The target was a DUF424 family protein from the DPANN group, and the binder was a nanobody.

Target sequence: MIVKVHSTPNGKLFAICDSDILGRVFEEKGRQLDLSSRFYQGEEMPEHELGKLLKDCYVINAVGKKSVAFLVRLKLIDDKNVMTIDNIPYAQCAISPL

Starting nanobody sequence: QVQLQESGGGLVQPGGSLRLSCAASGRTFISLYMGWFRQAPGKGREFVASIDYFEILRDYTDSVKGRFTISRDNAKNTMYLQMNNLKPEDTATYYCARTSSFLRSRPPEDYEHWGQGTQVTVSS

Modelled complex:
């Protein structure tokens, strides 16, 4: 998974994407999912390392089958809240502060 | 508190272009969604376009798709609406809005803060 971490005063924002869709644009019925954004130009990271970092996260944005499935497995995202654009799953969540 | 200030409205002929800007103050405040709405005389406030903080999710109402482009620059806390091939039916007061919610991007009731609006008039 490609991971870009953005630090803010409110906490860490995680942009997470499947490697095979990075840089692509998907469209459906007036909605656009654009993975050419610089927010997704991160580095490859294994799941176990990412799982440790996500314990200290504020906002997560995940795109792609592998990335979304990982977050569902960690119970950071309810599978009922997964959306699609052109059959590409994506999910966003905000984690409450401690 | 976040304050929003629109600019870039004006009078333009049909087929013309305008670029709206929405400057947000309160740099510690994350706008997870930002959107443009418009209100024509005698009508309710209508969704135009939205963009998320990560700049990957864009949504446009059908009547502006292909003509309007939403963008944002998070380093400047500013959102833009590039409006091309303007039509008389685009005449309205345009409002920018922001929210910290991911749930829905189109309903105006889901947006927490609003600008005062900028007038766009498309007339010969």
């Amino acid at each position: 998974m490609i991971v870009k971490v953005h630090s803010t005063p409110n906490g860490k924002l995680f942009a997470i994407c499947d490697s095979d869709i990075l840089g692509r644009v998907f469209e459906e019925k007036g909605r656009q999912l654009d993975l050419s954004s610089r927010f997704y130009q991160g580095e490859e990271m294994p799941e176990h390392e990412l799982g440790k970092l996500l314990k200290d996260c504020y906002v997560i944005n995940a795109v792609g089958k592998k990335s979304v499935a990982f977050l569902v497995r960690l119970k950071l995202i309810d599978d009922k809240n997964v959306m699609t654009i052109d059959n590409i799953p994506y999910a966003q969540c905000a984690i409450s502060p401690l | 508190q976040v304050q929003l200030q629109e600019s870039g409205g004006g009078l333009v002929q049909p087929g013309g272009s305008l670029r709206l800007s929405c400057a947000a103050s309160g740099r510690t405040f994350i706008s997870l969604y930002m959107g443009w709405f418009r209100q024509a005389p005698g009508k309710g406030r209508e969704f135009v376009a939205s963009i998320d903080y990560f700049e990957i999710l864009r949504d446009y109402t059908d009547s502006v798709k292909g003509r309007f482009t939403i963008s944002r620059d998070n380093a400047k806390n500013t959102m833009y609406l590039q409006m091309n091939n303007l039509k008389p039916e685009d005449t309205a007061t345009y409002y920018c809005a922001r929210t910290s919610s991911f749930l829905r991007s189109r309903p105006p009731e889901d947006y927490e803060h609003w600008g005062q609006g900028t007038q766009v008039t498309v007339s010969s």

The structures, contacts and outcomes described here were all computed by a structure prediction model, not measured, and may not reflect real binding; residues are numbered sequentially along each chain.

The first variant carried T28F in CDR1 with D52N and F54M in CDR2. In the starting design, the binder's Thr28 came only marginally near target Asn10, and Asp52 hydrogen-bonded to target Gln92. Phe54 lay against Leu13, Ala15, Phe39, Val59 and Asn61 of the target, and its backbone hydrogen-bonded to Ser37. The variant's affinity for the target was estimated to be lower than that of the template, so the starting design was retained. Phe28 gained nothing of note and Asn52 kept the bond to Gln92, but Met54 touched only Leu13 and Asn61. That reduced contact may have contributed, although three substitutions made together cannot be separated.

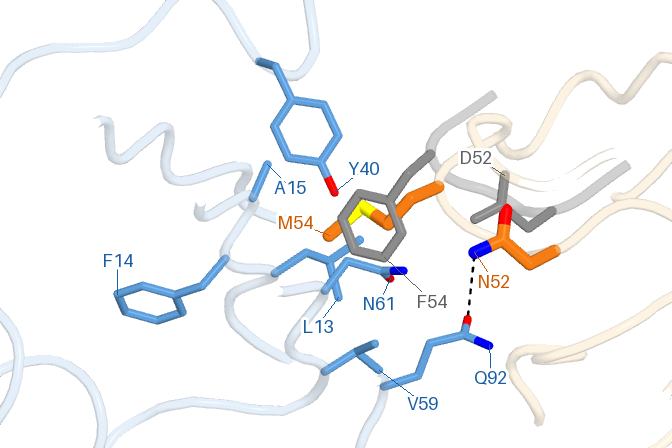
Close-up of the D52N and F54M substitutions, with the old side chains in gray, the new ones in orange and target residues, including Leu13, Val59, Asn61 and Gln92, in blue. Each close-up shows one of several predicted models, with close polar atoms joined by dashes; a bond that most other predictions lack is treated as absent in the text.

Next, I30V in CDR1, R58K in CDR2 and F102V in CDR3 were evaluated on the starting design. Ile30 had rested on target Tyr58, and Phe102 on target Gln92. Arg58 had paired with Gln32 through a backbone-to-backbone hydrogen bond and formed a salt bridge with Asp34. This binder was predicted to bind far more weakly than the template, which stayed unchanged. Val30 reached Thr8, Leu13 and Tyr58 and added a backbone hydrogen bond to Asn10, while Lys58 preserved both earlier interactions. Val102, however, made only slight contact with Gln92 and Ala94. The loss of a large aromatic side chain at 102 is therefore a plausible contributor, though not an isolated one.

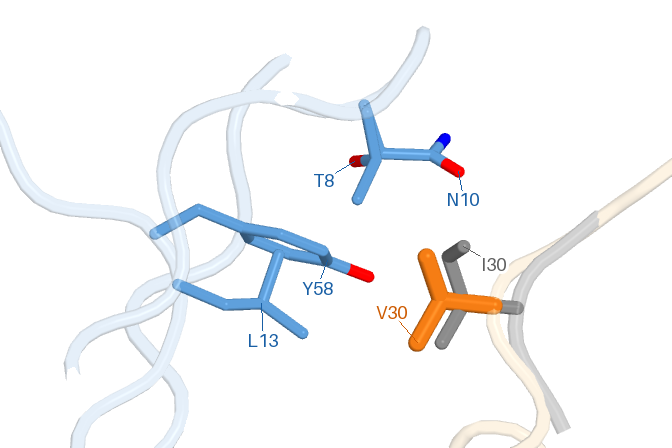
Close-up of the I30V substitution beside target residues Thr8, Asn10, Leu13 and Tyr58.

T28V, I56R and D59E were then combined on the same starting design. Ile56, in CDR2, had been in contact with Leu33, Asp34 and Tyr40 of the target and shared a backbone-to-backbone hydrogen bond with Asp34. Asp59 had lain against target Arg31, and Thr28 had contributed little. When this combination was modeled, the complex with the target was strongly destabilized, and the template was kept. The model gave no reliable placement of the binder, so no new contacts can be read. A charged arginine replacing isoleucine near Leu33 and Tyr40 is a likely source of difficulty, but the other two substitutions may have shared in it.

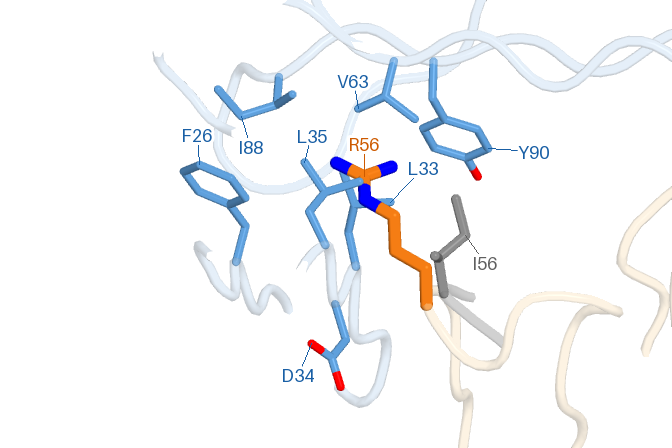
Close-up of the I56R substitution, with the variant laid onto the earlier design's pose, near target residues Leu33, Asp34 and Tyr90.

The single substitution F29S followed, again on the starting design. Phe29, in CDR1, had no lasting contact with the target. The F29S variant was predicted to associate with the target more readily than the template, and it became the new template. Ser29 itself only grazed target Asn10 and Tyr58. Elsewhere, the binder's Tyr33 now lay against Gln92, Phe54 also reached Tyr40, and Asp52 exchanged its hydrogen bond to Gln92 for one to Asn61. A small polar residue may suit this position better than an aromatic ring without a steady partner, but the direct contacts explain little of the gain.

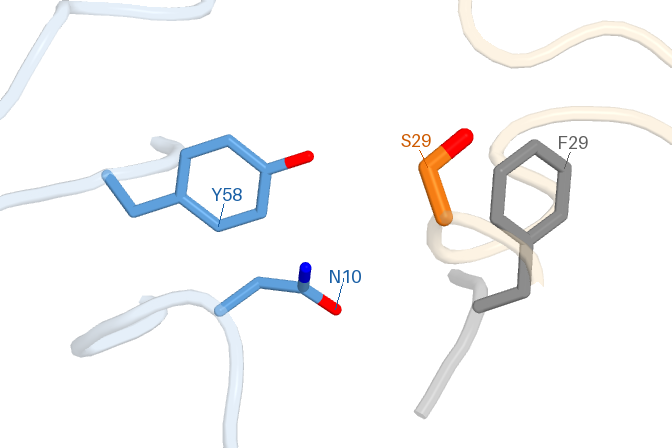
Close-up of the F29S substitution near target residues Asn10 and Tyr58.

On the F29S template, L32F in CDR1, E55V in CDR2 and R104M in CDR3 were introduced together. Leu32 had rested on target Val59, Glu55 on target Phe39, and Arg104 had hydrogen-bonded to target Asn81. The affinity of this variant was estimated to be lower than that of the template, and the three changes were not carried forward. Phe32 still met Val59, Val55 lost its steady contact, and Met104 exchanged the hydrogen bond for packing against Arg31 and Met83. Asp59 gained a salt bridge with Arg31, but Tyr33 lost both its hydrogen bond to and its packing on Gln92. The loss of Tyr33's contacts may have outweighed the gains.

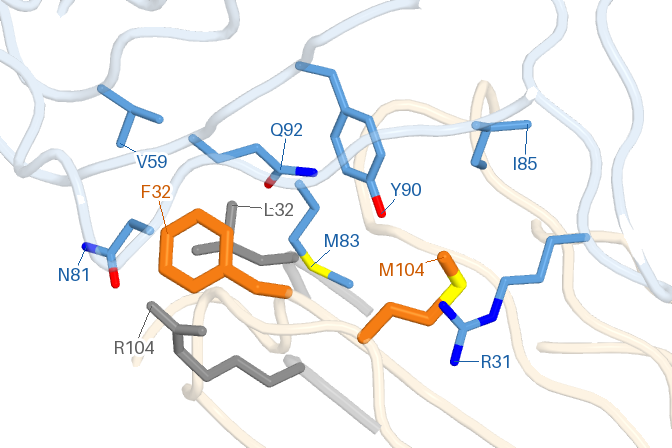
Close-up of the L32F and R104M substitutions, with target residues including Arg31, Val59, Asn81 and Met83.

The pair L32F and E55V was evaluated next, leaving Arg104 in place on the F29S template. The residues being replaced again touched Val59 and Phe39, respectively. This binder was predicted to bind far more weakly than the template, which remained F29S. Phe32 met Val59 and Ala94, whereas Val55 had only slight contact with Asp34 and Ser37. Tyr33 again lost its interactions with Gln92. The extra aromatic contact evidently did not compensate in the model, perhaps because polar and aromatic contacts at Gln92 were given up.

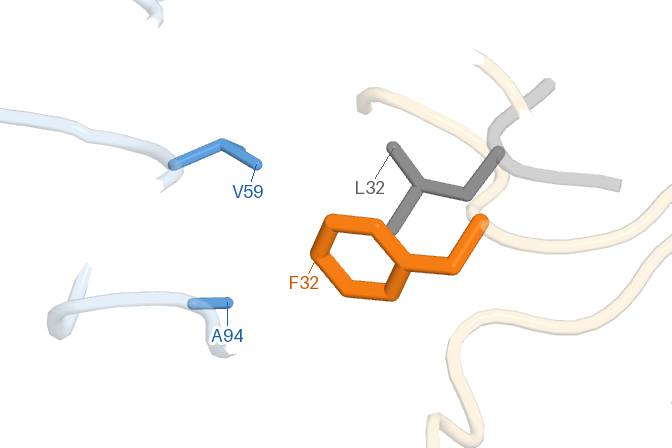
Close-up of the L32F substitution beside target residues Val59 and Ala94.

R104M was then examined alone on the F29S template, where Arg104 hydrogen-bonded to target Asn81. When R104M was modeled, the complex with the target was strongly destabilized, and the substitution was not retained. Met104 made only a glancing contact with Arg31. Leu32 also lost Val59, and Tyr33 no longer lay against Gln92, although Asp59 gained a salt bridge with Arg31. Methionine cannot replace arginine's side-chain hydrogen bonding, and here it found little packing in exchange, which probably contributed to the loss.

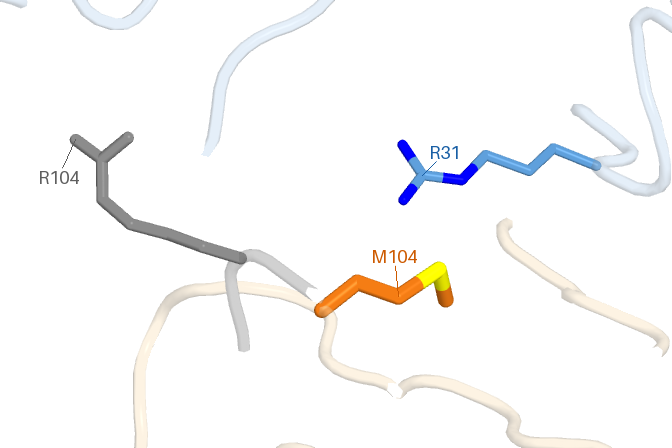
Close-up of the R104M substitution near target Arg31, with the old binder laid onto the new pose.

L32F was likewise examined alone on the F29S template, where Leu32 rested on target Val59. The L32F variant was predicted to associate with the target far less readily than the template, which was kept. Phe32 added Ala94 to its contact with Val59, and Asp52 regained its hydrogen bond to Gln92. In return, Asp52 lost Asn61, and Tyr33 lost both its hydrogen bond to and its packing on Gln92. The larger ring may have disturbed neighboring contacts that leucine had accommodated.

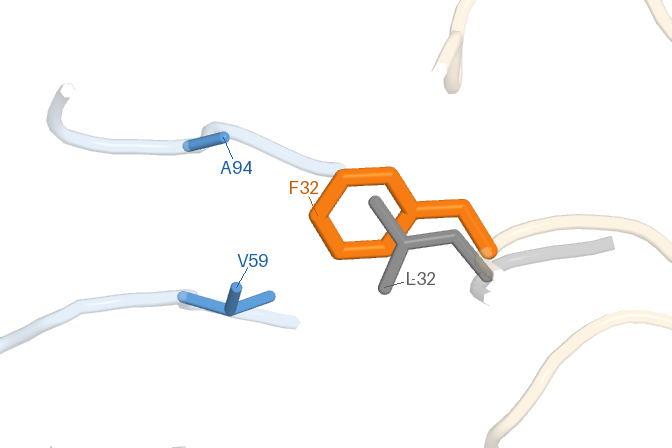
Close-up of the L32F substitution with target residues Val59 and Ala94.

The next variant paired L32F with P107V in CDR3, still on the F29S template. Leu32 rested on Val59, while Pro107 had no steady contact with the target. The variant's affinity was estimated to be much lower than that of the template, and neither change was retained. Phe32 kept Val59 and Val107 remained without a steady contact. Tyr33 lost its packing on Gln92, Phe54 lost Ala15, and Asp52 moved its hydrogen bond from Asn61 to Gln92. As the residue at 107 did not engage the target, the direct contacts give no account of its effect.

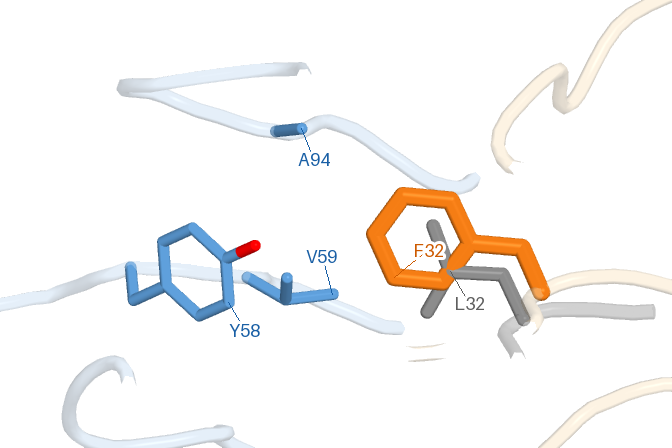
Close-up of the L32F substitution near target residues Tyr58, Val59 and Ala94.

L32F, R104M and P107V were then evaluated together on the F29S template. The starting contacts were those already described: Leu32 with Val59, Arg104 with Asn81, and none for Pro107. This binder was predicted to bind more strongly than the template, and all three substitutions were carried forward. Phe32 now spanned Val59, Gln92, Cys93 and Ala94, while Met104 lay against Arg31 and Met83. Asp52 left Asn61 and both hydrogen-bonded to and packed against Tyr90. The two nonpolar side chains may have succeeded here because both found broad contact. Adding R104M to the preceding pair separated a weaker variant from a stronger one, so its effect depended on its companions.

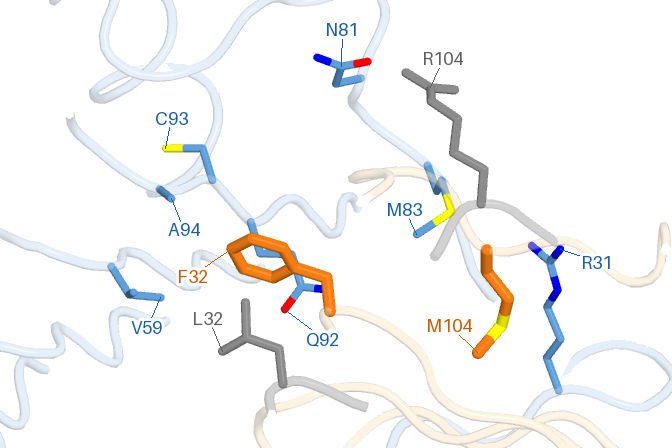
Close-up of the L32F and R104M substitutions, with target residues including Arg31, Val59, Met83, Gln92 and Ala94.

On this new template, Y53F and F54V were introduced in CDR2. Tyr53 had made only slight contact with target Leu13 and Gln92, while Phe54 had rested on Val59 and Asn61. When the pair was modeled, the complex with the target was stabilized, and both substitutions entered the template. Phe53 now lay firmly against Leu13, and Val54 met Phe39 instead of its former partners. Removing tyrosine's polar hydroxyl may have favored contact with nonpolar Leu13, but the pair alone did not show which substitution mattered.

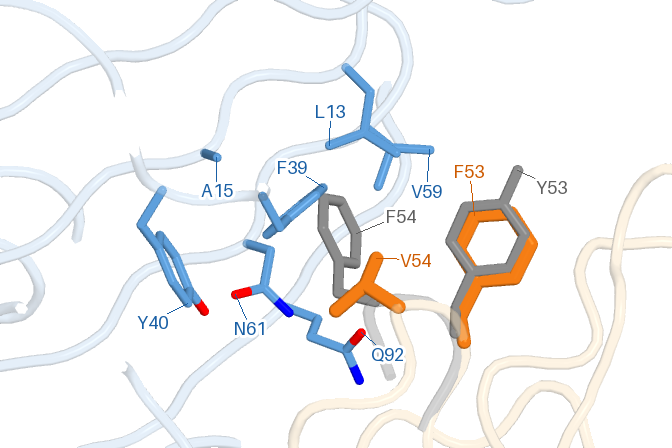
Close-up of the Y53F and F54V substitutions, with target residues including Leu13, Phe39, Val59 and Asn61.

V54F restored the earlier phenylalanine while leaving Phe53 in place. Val54 had rested on target Phe39. The V54F variant was predicted to associate with the target about as readily as the template, so Val54 was kept. Phe54 touched Phe39, Tyr40, Val59 and Asn61, but Phe53 lost its packing on Leu13. These opposing changes may have roughly balanced. The result also suggests that Y53F, rather than F54V, accounted for most of the preceding gain.

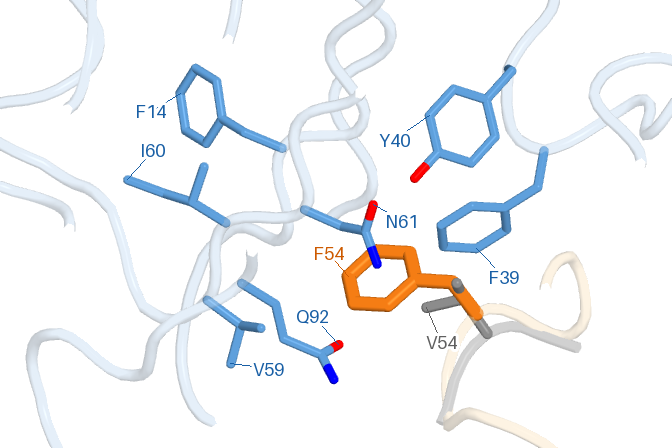
Close-up of the V54F substitution, with target residues including Phe39, Tyr40, Val59 and Asn61.

V54Y, L57F and R58K were combined next, all in CDR2. In the template, Val54 met Phe39, Leu57 lay among Leu33, Ile85 and Tyr90, and Arg58 shared a backbone-to-backbone hydrogen bond with Gln32. The variant's affinity was estimated to be much lower than that of the template, which was unchanged. No dependable arrangement emerged, so the fate of these contacts is unknown. Excess bulk at 54 and 57 is one possible reason, but the combination does not identify the cause.

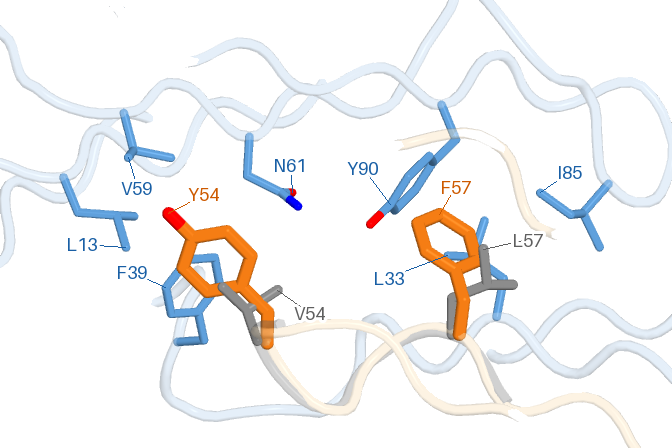
Close-up of the V54Y and L57F substitutions, with the variant laid onto the earlier design's pose, near target residues including Leu33, Phe39, Ile85 and Tyr90.

The same region was then altered by V54S, L57K and D59Y. Asp59 had both packed against and formed a salt bridge with target Arg31; Val54 and Leu57 had the contacts just described. This binder was predicted to bind far more weakly than the template, and no substitution was retained. The binder adopted a different pose. Ser54 only brushed Ser37, Lys57 formed a salt bridge with Asp34 and a hydrogen bond to Ser36, and Tyr59 packed against Gln32 and Asp34 while hydrogen-bonding to Asp34. These new polar contacts probably did not repay the loss of Leu57's nonpolar surroundings and Asp59's charge pairing.

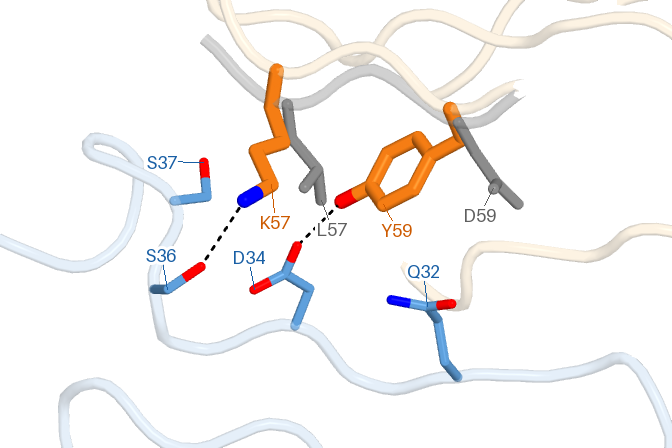
Close-up of the L57K and D59Y substitutions near target residues Gln32, Asp34, Ser36 and Ser37, with the old binder laid onto the new pose.

L57R and D59E were next joined by L103R in CDR3. Leu57 and Asp59 held the template contacts already given, and Leu103 rested on target Asn81 and Met83. When the three were modeled, the complex with the target was strongly destabilized, and the template was kept. Again there was no trustworthy pose from which to read contacts. Placing charged arginines at two positions that had held nonpolar leucines is a likely problem, though the share of each substitution is unknown.

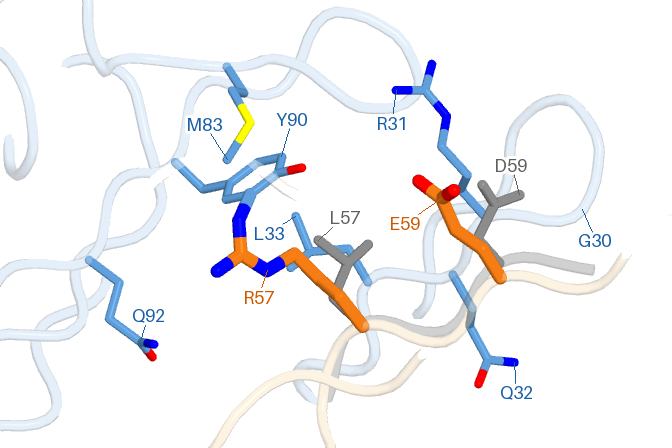
Close-up of the L57R and D59E substitutions, with target residues including Arg31, Leu33 and Tyr90.

L103F was then examined alone, replacing the leucine that rested on Asn81 and Met83. The variant was predicted to associate with the target less readily than the template, and Leu103 was retained. Phe103 kept both contacts. Phe32 exchanged Val59 for Cys93, while Val54 gained Leu13 and Asn61. The larger ring may have fitted less well, but the contacts do not clearly explain the loss.

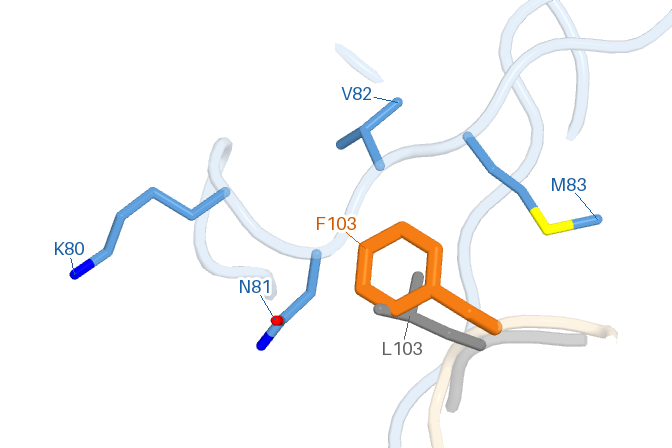
Close-up of the L103F substitution near target residues Lys80, Asn81, Val82 and Met83.

The best design overall was therefore the template formed by Y53F and F54V, carrying F29S, L32F, Y53F, F54V, R104M and P107V relative to the start. It was predicted to bind far more strongly than the starting nanobody.

Final nanobody sequence: QVQLQESGGGLVQPGGSLRLSCAASGRTSISFYMGWFRQAPGKGREFVASIDFVEILRDYTDSVKGRFTISRDNAKNTMYLQMNNLKPEDTATYYCARTSSFLMSRVPEDYEHWGQGTQVTVSS

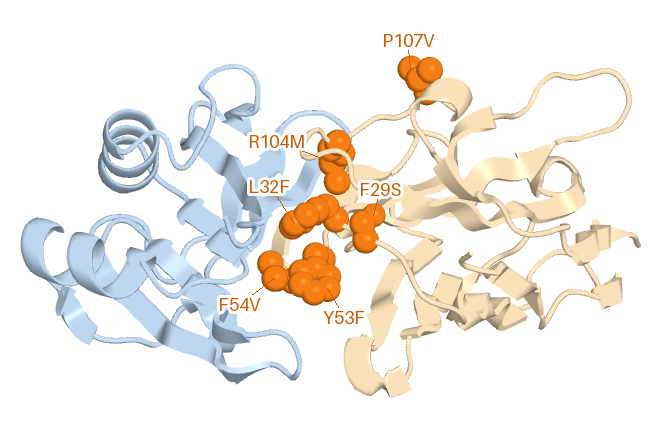
The whole final complex, with the target in pale blue, the binder in pale orange and the side chains that differ from the start shown as orange spheres.

For this target, the predictions favor a nonpolar CDR2 surface bordered by selected polar contacts. Ile56 and Leu57 meet Leu33 and Tyr90 of the target, and Leu57 also meets Ile85; arginine at 56, or phenylalanine, lysine or arginine at 57, appeared only in much weaker predicted combinations. Phenylalanine at 53 suits Leu13, whereas 54 accepts valine or phenylalanine about equally in the final setting. Aspartate at 59 offers charge pairing with Arg31, and its replacements also fared poorly, though never alone. Asp52 provides an adaptable polar contact, and the backbone at 56, 58 and 60 supplies hydrogen bonds to the target strand and loop.

In CDR1, serine is preferred to phenylalanine at 29, and Tyr33 supplies a hydrogen bond to Gln92. In CDR3, an aromatic residue at 102 and leucine at 103 are favored, the former with less certainty because F102V was tested only in company. Phe32 and Met104 should be treated as cooperative choices: each was unfavorable alone, but they were favorable together with Val107, whose own contribution remains unresolved. The main cautions are to avoid placing charge in the nonpolar CDR2 contacts, to avoid assuming that added side-chain bulk will raise the predicted affinity, and to test coupled positions together.